# Editing a minibinder against serine acetyltransferase

The target is serine acetyltransferase from Vibrio cyclitrophicus.

Target sequence: MFKKIIWFFYGRSSERLKYLHSLASRSKCKNLNIISKIISNKIEREFNCFISLTADIHDSVEFIHPTGIIIGKGVVIAENVKIYQQVTIGGKNRGDWNNSSFPRIGRNSILYSGSKILGDIDIGDNCVVGSNSVVISSMPSNSLIAGAPAVVKKSME

Starting binder: HHPDPFPDPGDTPEQREQKRRNAQEMFRFIDQQLAQAFAANPDGDPDLQRFLDQLQEGLRDAREAYNAGEGNEPEVRDFIQQFQQ

Here is the predicted structure of the unmutated complex.
């Protein structure tokens, strides 16, 4: 009897995380707030990830080892971005939520494990953000970015 | 806003009966949420439809298990708690 109750035991994968997030967002758009919350709680429980339903995440984004990832409201992540474990992307202050002050990540960029991208900033296309970097300023395209606080280490021609 | 539906071994008969009533109210609440969700999906988003079908099967199984005296089993508790937030 009880064995039919278990319906969400999937392995961790980028595709499963993206599927659940999209389903939660679509449920929220239909005003199915409890259904959307159930799905969001499933993401948190299975992946230890907190991904805002208002984050705009392109379908081609890949979550490498999807655990411990935090993506705040209003964040925009463009195509072919790769995001490693323990990455945080979000606003710096509570007030940022009302002023559309959220990071935007350019196409083909790679966010290595433990990096933090915070505030009303643009990360350009084709960037590499090194492990454990703390990015609080906008960064030009085609850049290797590292450090805390992060700086451009070199241009990637 | 959801009174405790879960039996405890130390419950008095009155406490057990109150928890049974609480569980029936919770099952009605879940049933209402699913009915609203099905009604809001008239064009048949197939992924949402499959998810709702799974929840409805879960409700049926949880209700049956609870009524068979298995309301404290982890699977039944976990299902109900999803809707308690």
């Amino acid at each position: 009897m009880f064995k039919k109750i278990i319906w969400f035991f999937y392995g961790r994968s980028s595709e499963r995380l993206k599927y659940l997030h999209s389903l939660a967002s679509r449920s929220k758009c239909k005003n199915l707030n409890i259904i959307s919350k159930i799905i969001s709680n499933k993401i948190e429980r299975e992946f230890n990830c907190f991904i805002s339903l208002t984050a705009d995440i392109h379908d081609s984004v890949e979550f490498i080892h999807p655990t411990g990832i935090i993506i705040g409201k209003g964040v925009v992540i463009a195509e072919n971005v790769k995001i490693y474990q323990q990455v945080t992307i979000g606003g710096k202050n509570r007030g940022d939520w009302n002023n559309s002050s959220f990071p935007r990540i350019g196409r083909n960029s790679i966010l290595y494990s433990g990096s933090k991208i915070l505030g009303d900033i643009d990360i350009g296309d084709n960037c590499v953000v090194g492990s454990n970097s703390v990015v609080i300023s906008s960064m030009p395209s085609n850049s290797l970015i590292a450090g805390a606080p992060a700086v451009v280490k070199k241009s990637m021609e | 806003h959801h009174p405790d539906p879960f039996p405890d071994p130390g419950d008095t008969p009155e406490q057990r009966e109150q928890k049974r009533r609480n569980a029936q109210e919770m099952f009605r609440f879940i049933d209402q949420q699913l009915a609203q969700a099905f009604a809001a999906n008239p064009d048949g988003d197939p992924d949402l439809q499959r998810f709702l079908d799974q929840l409805q099967e879960g409700l049926r199984d949880a209700r049956e298990a609870y009524n068979a005296g298995e309301g404290n089993e982890p699977e039944v508790r976990d299902f109900i708690q999803q809707f308690q937030q």

All structures and changes in binding described here were predicted by computation, not measured.

## Contacts along helices 2 and 3

In a word, the prediction for L48Y with A65L was worse, and by a wide margin. In the parent, at this stage the starting design, helix 2 placed L48 against target L23 and K30, and A65 against target M1. The variant could not be placed reliably on the target. Tyrosine may have been too bulky for the leucine's site, but A65L also added bulk, so neither edit could be singled out.

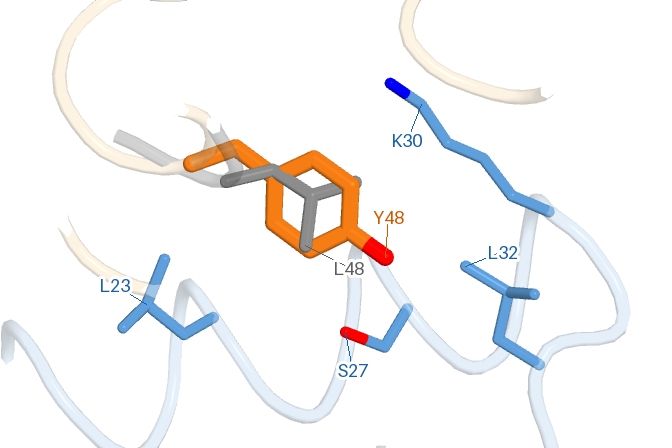
L48Y beside target L23, S27, K30 and L32, with the old side chain gray, the new one orange and the target's residues blue. Dashes in these pictures mark polar contacts in a single prediction; the description keeps to bonds found in a majority of the models.

The variant carrying D61E and F83A was predicted to bind far more weakly than the parent. D61, on helix 2, had only grazed target M1, whereas F83, on helix 3, had rested on target I34 and I38. No dependable pose emerged. Removing a ring from those greasy side chains seemed a likelier cause than lengthening a peripheral acid, although the edits were not separated.

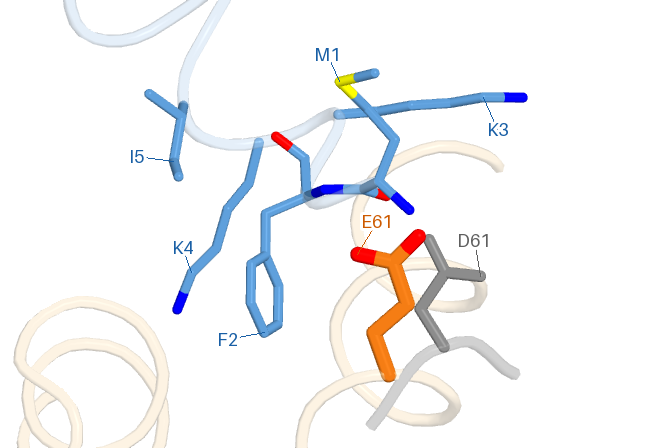
D61E with target M1, F2, K3, K4 and I5.

A single edit, F27Q, brought a predicted decline in binding. This helix 1 position made no lasting contact with the target as either phenylalanine or glutamine, so the contacts left the decline unexplained.

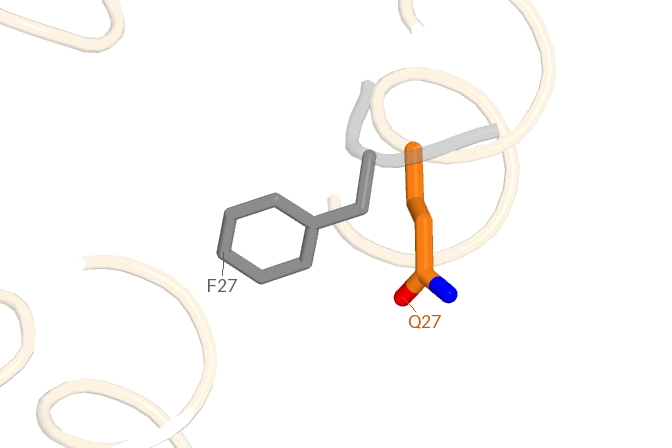
F27Q, with no target residue near enough to draw.

The computed verdict on F83R with Q85N was much worse. F83 had lain against target I34 and I38, and the terminal Q85 against target K37, but the variant's placement was uncertain. Charged arginine is a poor partner for isoleucines, which again pointed to position 83 without excluding a cost from Q85N.

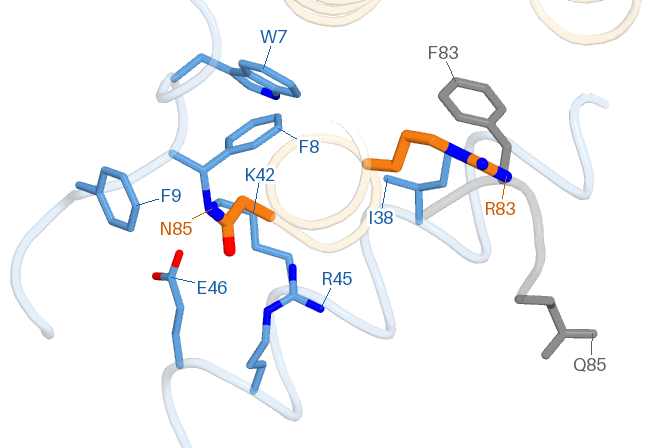
F83R and Q85N, laid onto the parent's pose, with target residues including W7, F8, F9, I38 and K42.

The F51W and F79A variant was modelled as a far weaker binder than the parent. F51, on helix 2, had nestled among target F8, L23, I35 and I39, while F79, on helix 3, had just brushed target I5. The modelling settled on no trustworthy complex. Tryptophan might have overfilled the hydrophobic site, or losing the F79 ring might have loosened the binder's own fold.

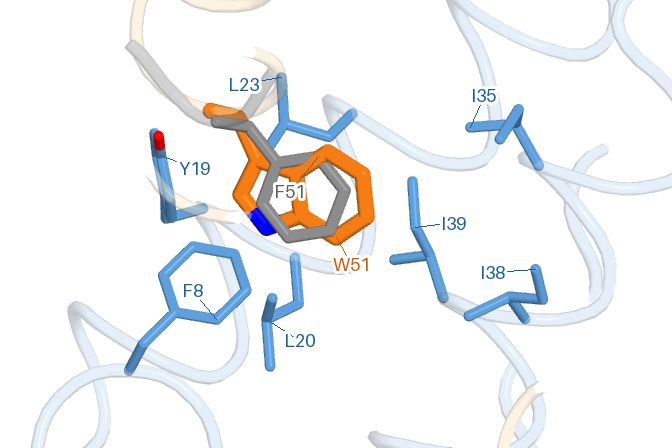
F51W among target F8, Y19, L20, L23, I35, I38 and I39.

## The rim and positions away from the target

The edit D61M left predicted binding about unchanged. The aspartate's faint touch on target M1 disappeared, methionine found no steady partner, and the pose shifted. The parent's acid evidently contributed little here, and the edit was not kept.

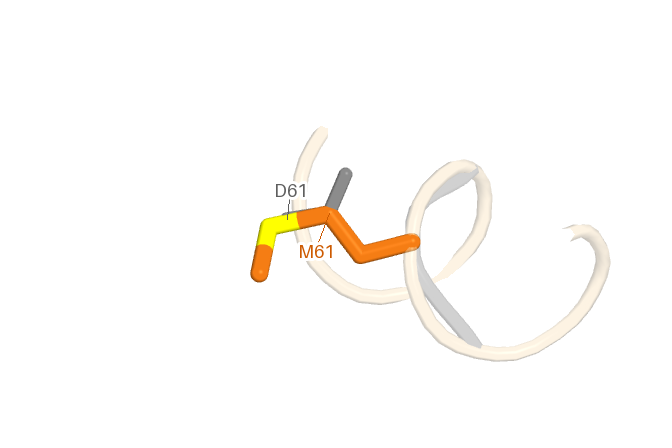
D61M, with the parent laid onto the new pose and no target residue near enough to draw.

For E73R with E75Q, the one-word prediction was neutral. Loop position 73 had no regular target contact before or after. On helix 3, E75 had leaned on target F2, and Q75 did not. That contact appeared dispensable, and the parent stayed as it was.

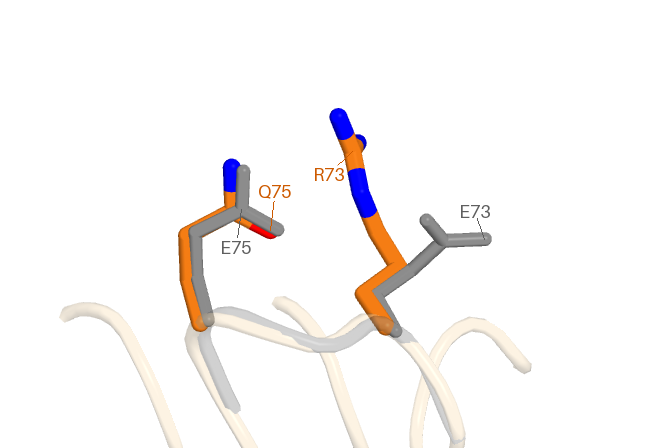
E75Q and E73R, with the parent laid onto the new pose and no target residue near enough to draw.

The variant combining F27Q and P42K was predicted to bind more strongly than the parent. Neither position held a steady target contact before or after, but binder A37 gained one with target I35. Since F27Q alone had fared worse, the benefit presumably came from P42K or from the pairing. Replacing a rigid proline may have let the loop after helix 1 settle differently. This variant became the parent.

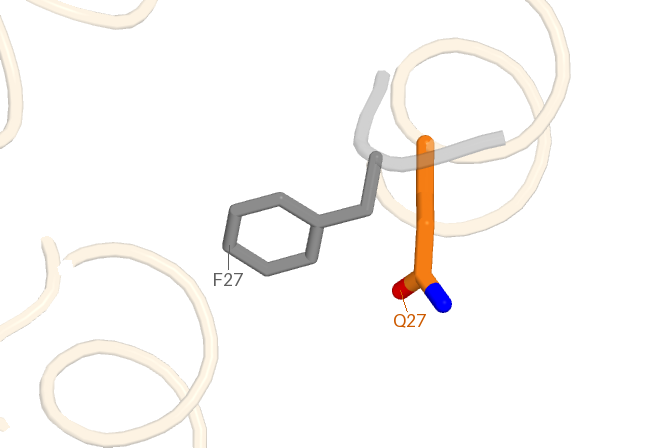
F27Q, with no target residue close enough to appear.

Next came F38Y and Q81R, and the computed outcome for binding was an improvement. Position 38 on helix 1 and position 81 on helix 3 lacked persistent target contacts in both designs, and binder A37 lost its new contact with target I35. The contacts thus explained neither the gain nor which edit supplied it. Both edits were carried forward.

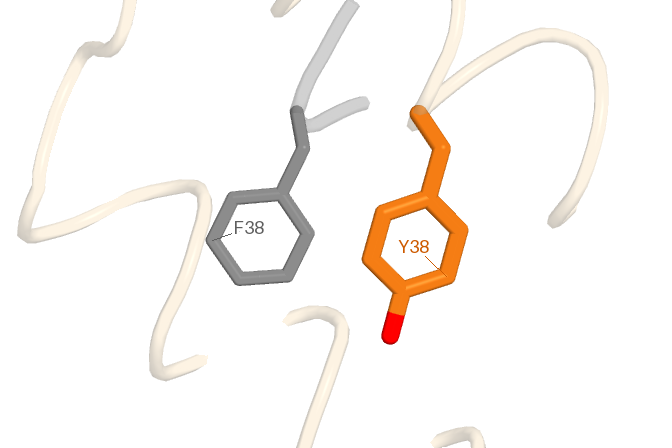
F38Y, with no target residue within drawing range.

Summed up in a word, L59A was predicted to be better. Neither leucine nor alanine at this helix 2 position engaged the target steadily. A smaller side chain may have adjusted how the binder's helices fitted together, but the contacts offered no evidence for this. L59A joined the parent.

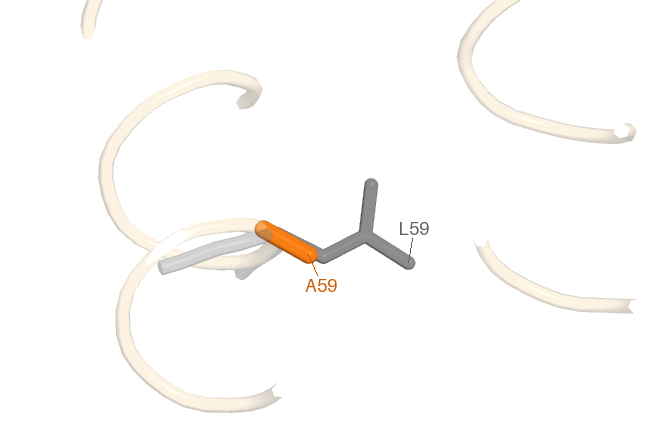
L59A, with no target residue near enough to draw.

## The hydrophobic patch and the neighbouring loop

The D47I and F83I variant was expected to bind far more weakly than the parent. On helix 2, D47 had lain against target Y19 and formed a salt bridge with target R26. Isoleucine still touched both but could not pair with the charge. F83 had rested on target I38, which I83 scarcely reached.

The pose shifted, and binder L48, L52 and Q82 lost their contacts with target L23, I35 and I38, respectively. New packing by binder D45, D61 and Q82 against target R26, I5 and W7, in that order, did not compensate. Either the lost charge or the lost ring could have been responsible.

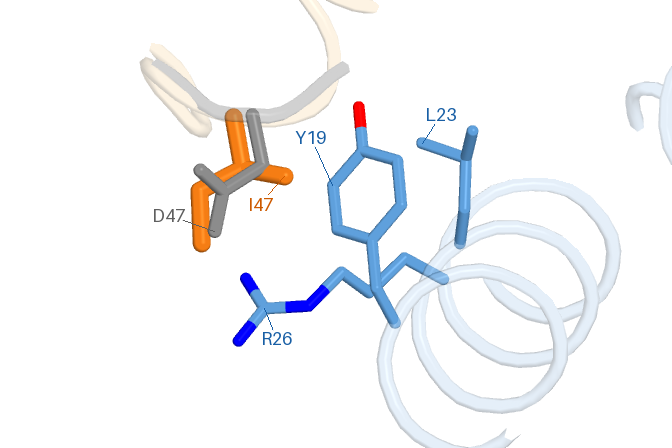
D47I, with the parent laid onto the new pose, beside target Y19, L23 and R26.

Two edits were made to helix 1, Q33P and A37I, and predicted binding fell steeply. Q33 had sat against target I34, and A37 against target L32, but the variant had no credible pose. Proline interrupts a helix's backbone hydrogen bonds, and branched isoleucine needs more room than alanine, so either could have disturbed this face.

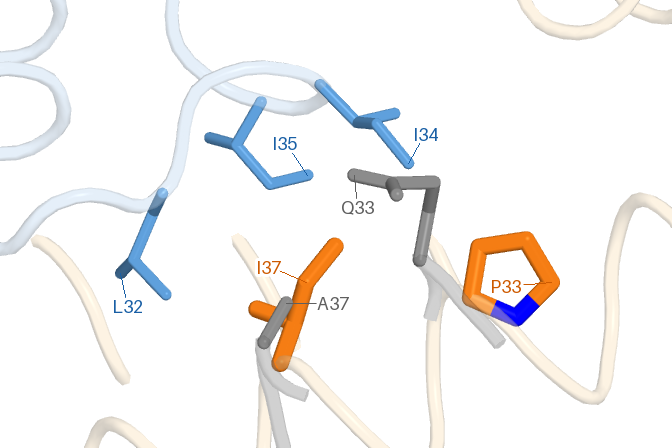
A37I and Q33P near target L32, I34 and I35.

The word for F51L, as computed, was worse. In the current parent, F51 spanned target L23, I35 and I39, whereas leucine kept only I39. Binder L48 also lost target L23, although binder F83 picked up target I34. Because this edit stood alone, it suggested that hydrophobicity was not enough: the site seemed to need the reach of the phenyl ring.

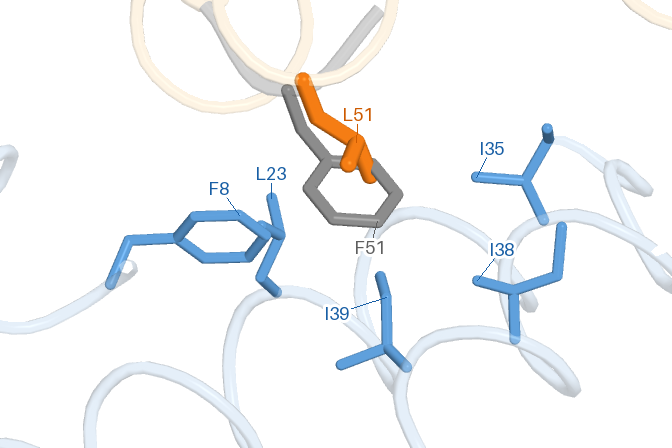
F51L among target F8, L23, I35, I38 and I39.

The variant with R50K and F51I was a far weaker binder than the parent in the prediction. Position 50, on helix 2, traded a glancing contact with target Y19 for one with target I5. I51 retained target L23 but lost I35 and I39. The pose moved, and a salt bridge that the parent made between binder D43 and target K30 was lost. This fitted the need for a ring at position 51, though R50K may have contributed.

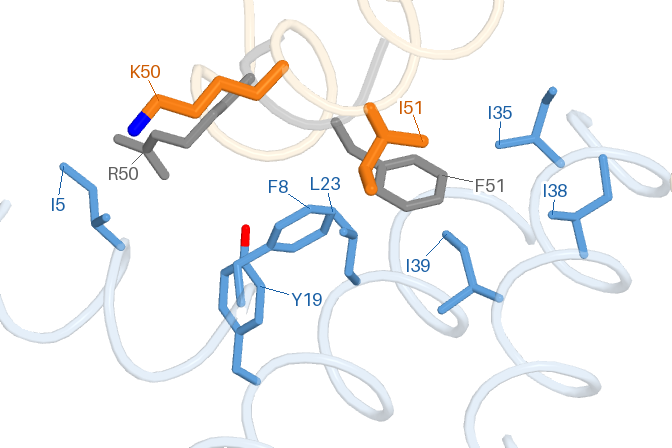
F51I and R50K, with target residues including I5, Y19, L23, I35 and I39.

With the loop edit N41P, the modelled outcome for binding was a sharp decline. N41 had only skimmed target K30, while P41 made a backbone hydrogen bond to it, and binder D45 gained packing against target R26. However, the pose shifted and binder A40 left target L32. Proline probably constrained the loop in a way that cost more than the new bond returned.

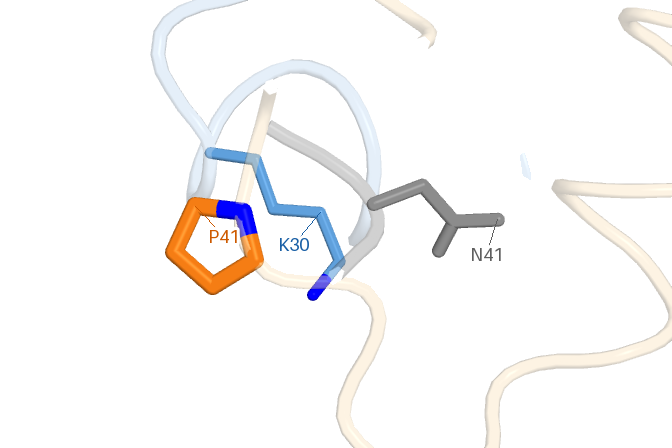
N41P beside target K30.

In short, A40V with L52F was predicted to be much worse. On helix 1, A40 had touched target L32, and valine added target K30. On helix 2, L52 had touched target I35, and phenylalanine added target L32, which binder Q36 now contacted too. More contact did not mean a better fit. The larger side chains may have crowded the space around target L32, though their effects were not separated.

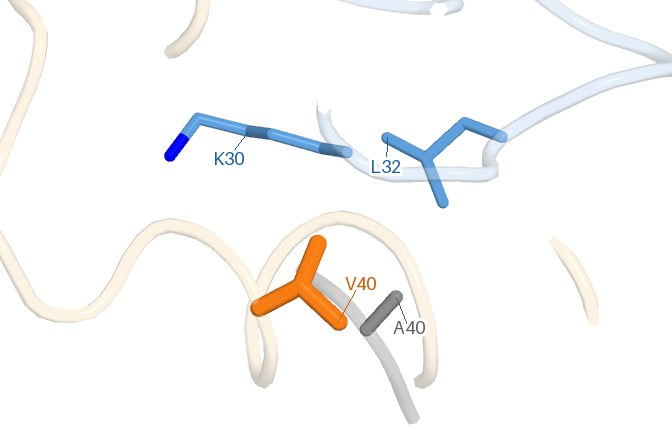
A40V beside target K30 and L32.

## The resulting complex

The best design carried F27Q, F38Y, P42K, L59A and Q81R. It was predicted to bind far better than the starting design, with a confidently modelled interface.

Final binder: HHPDPFPDPGDTPEQREQKRRNAQEMQRFIDQQLAQAYAANKDGDPDLQRFLDQLQEGARDAREAYNAGEGNEPEVRDFIRQFQQ

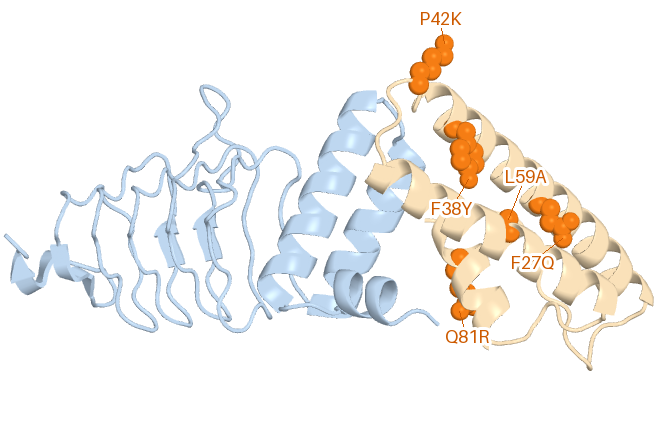
The whole final complex, with the target pale blue, the binder pale orange and the side chains that differ from the start as orange spheres.

## What this target wants from a binder

The predictions favored a closely fitted hydrophobic face. Phenylalanine at binder position 51 covered target L23, I35 and I39, flanked by leucines at 48 and 52. Binder F29 and Q33 met target I34, small alanines at 37 and 40 met target L32, and Q82 and F83 met target I38. Beside this face, binder aspartates supplied complementary charge: D43 for target K30, and D45 and D47 for target R26.

The predictions argued against leucine at binder position 51 and proline at 41. Less directly, since these edits came in pairs, they disfavored other replacements for F51, losing the F83 ring or the D47 charge, proline at 33, and extra bulk at 37, 40, 48 or 52. Every retained edit lay at a position without steady target contact. The predictions therefore favored preserving the central contacts and exploring the scaffold around them.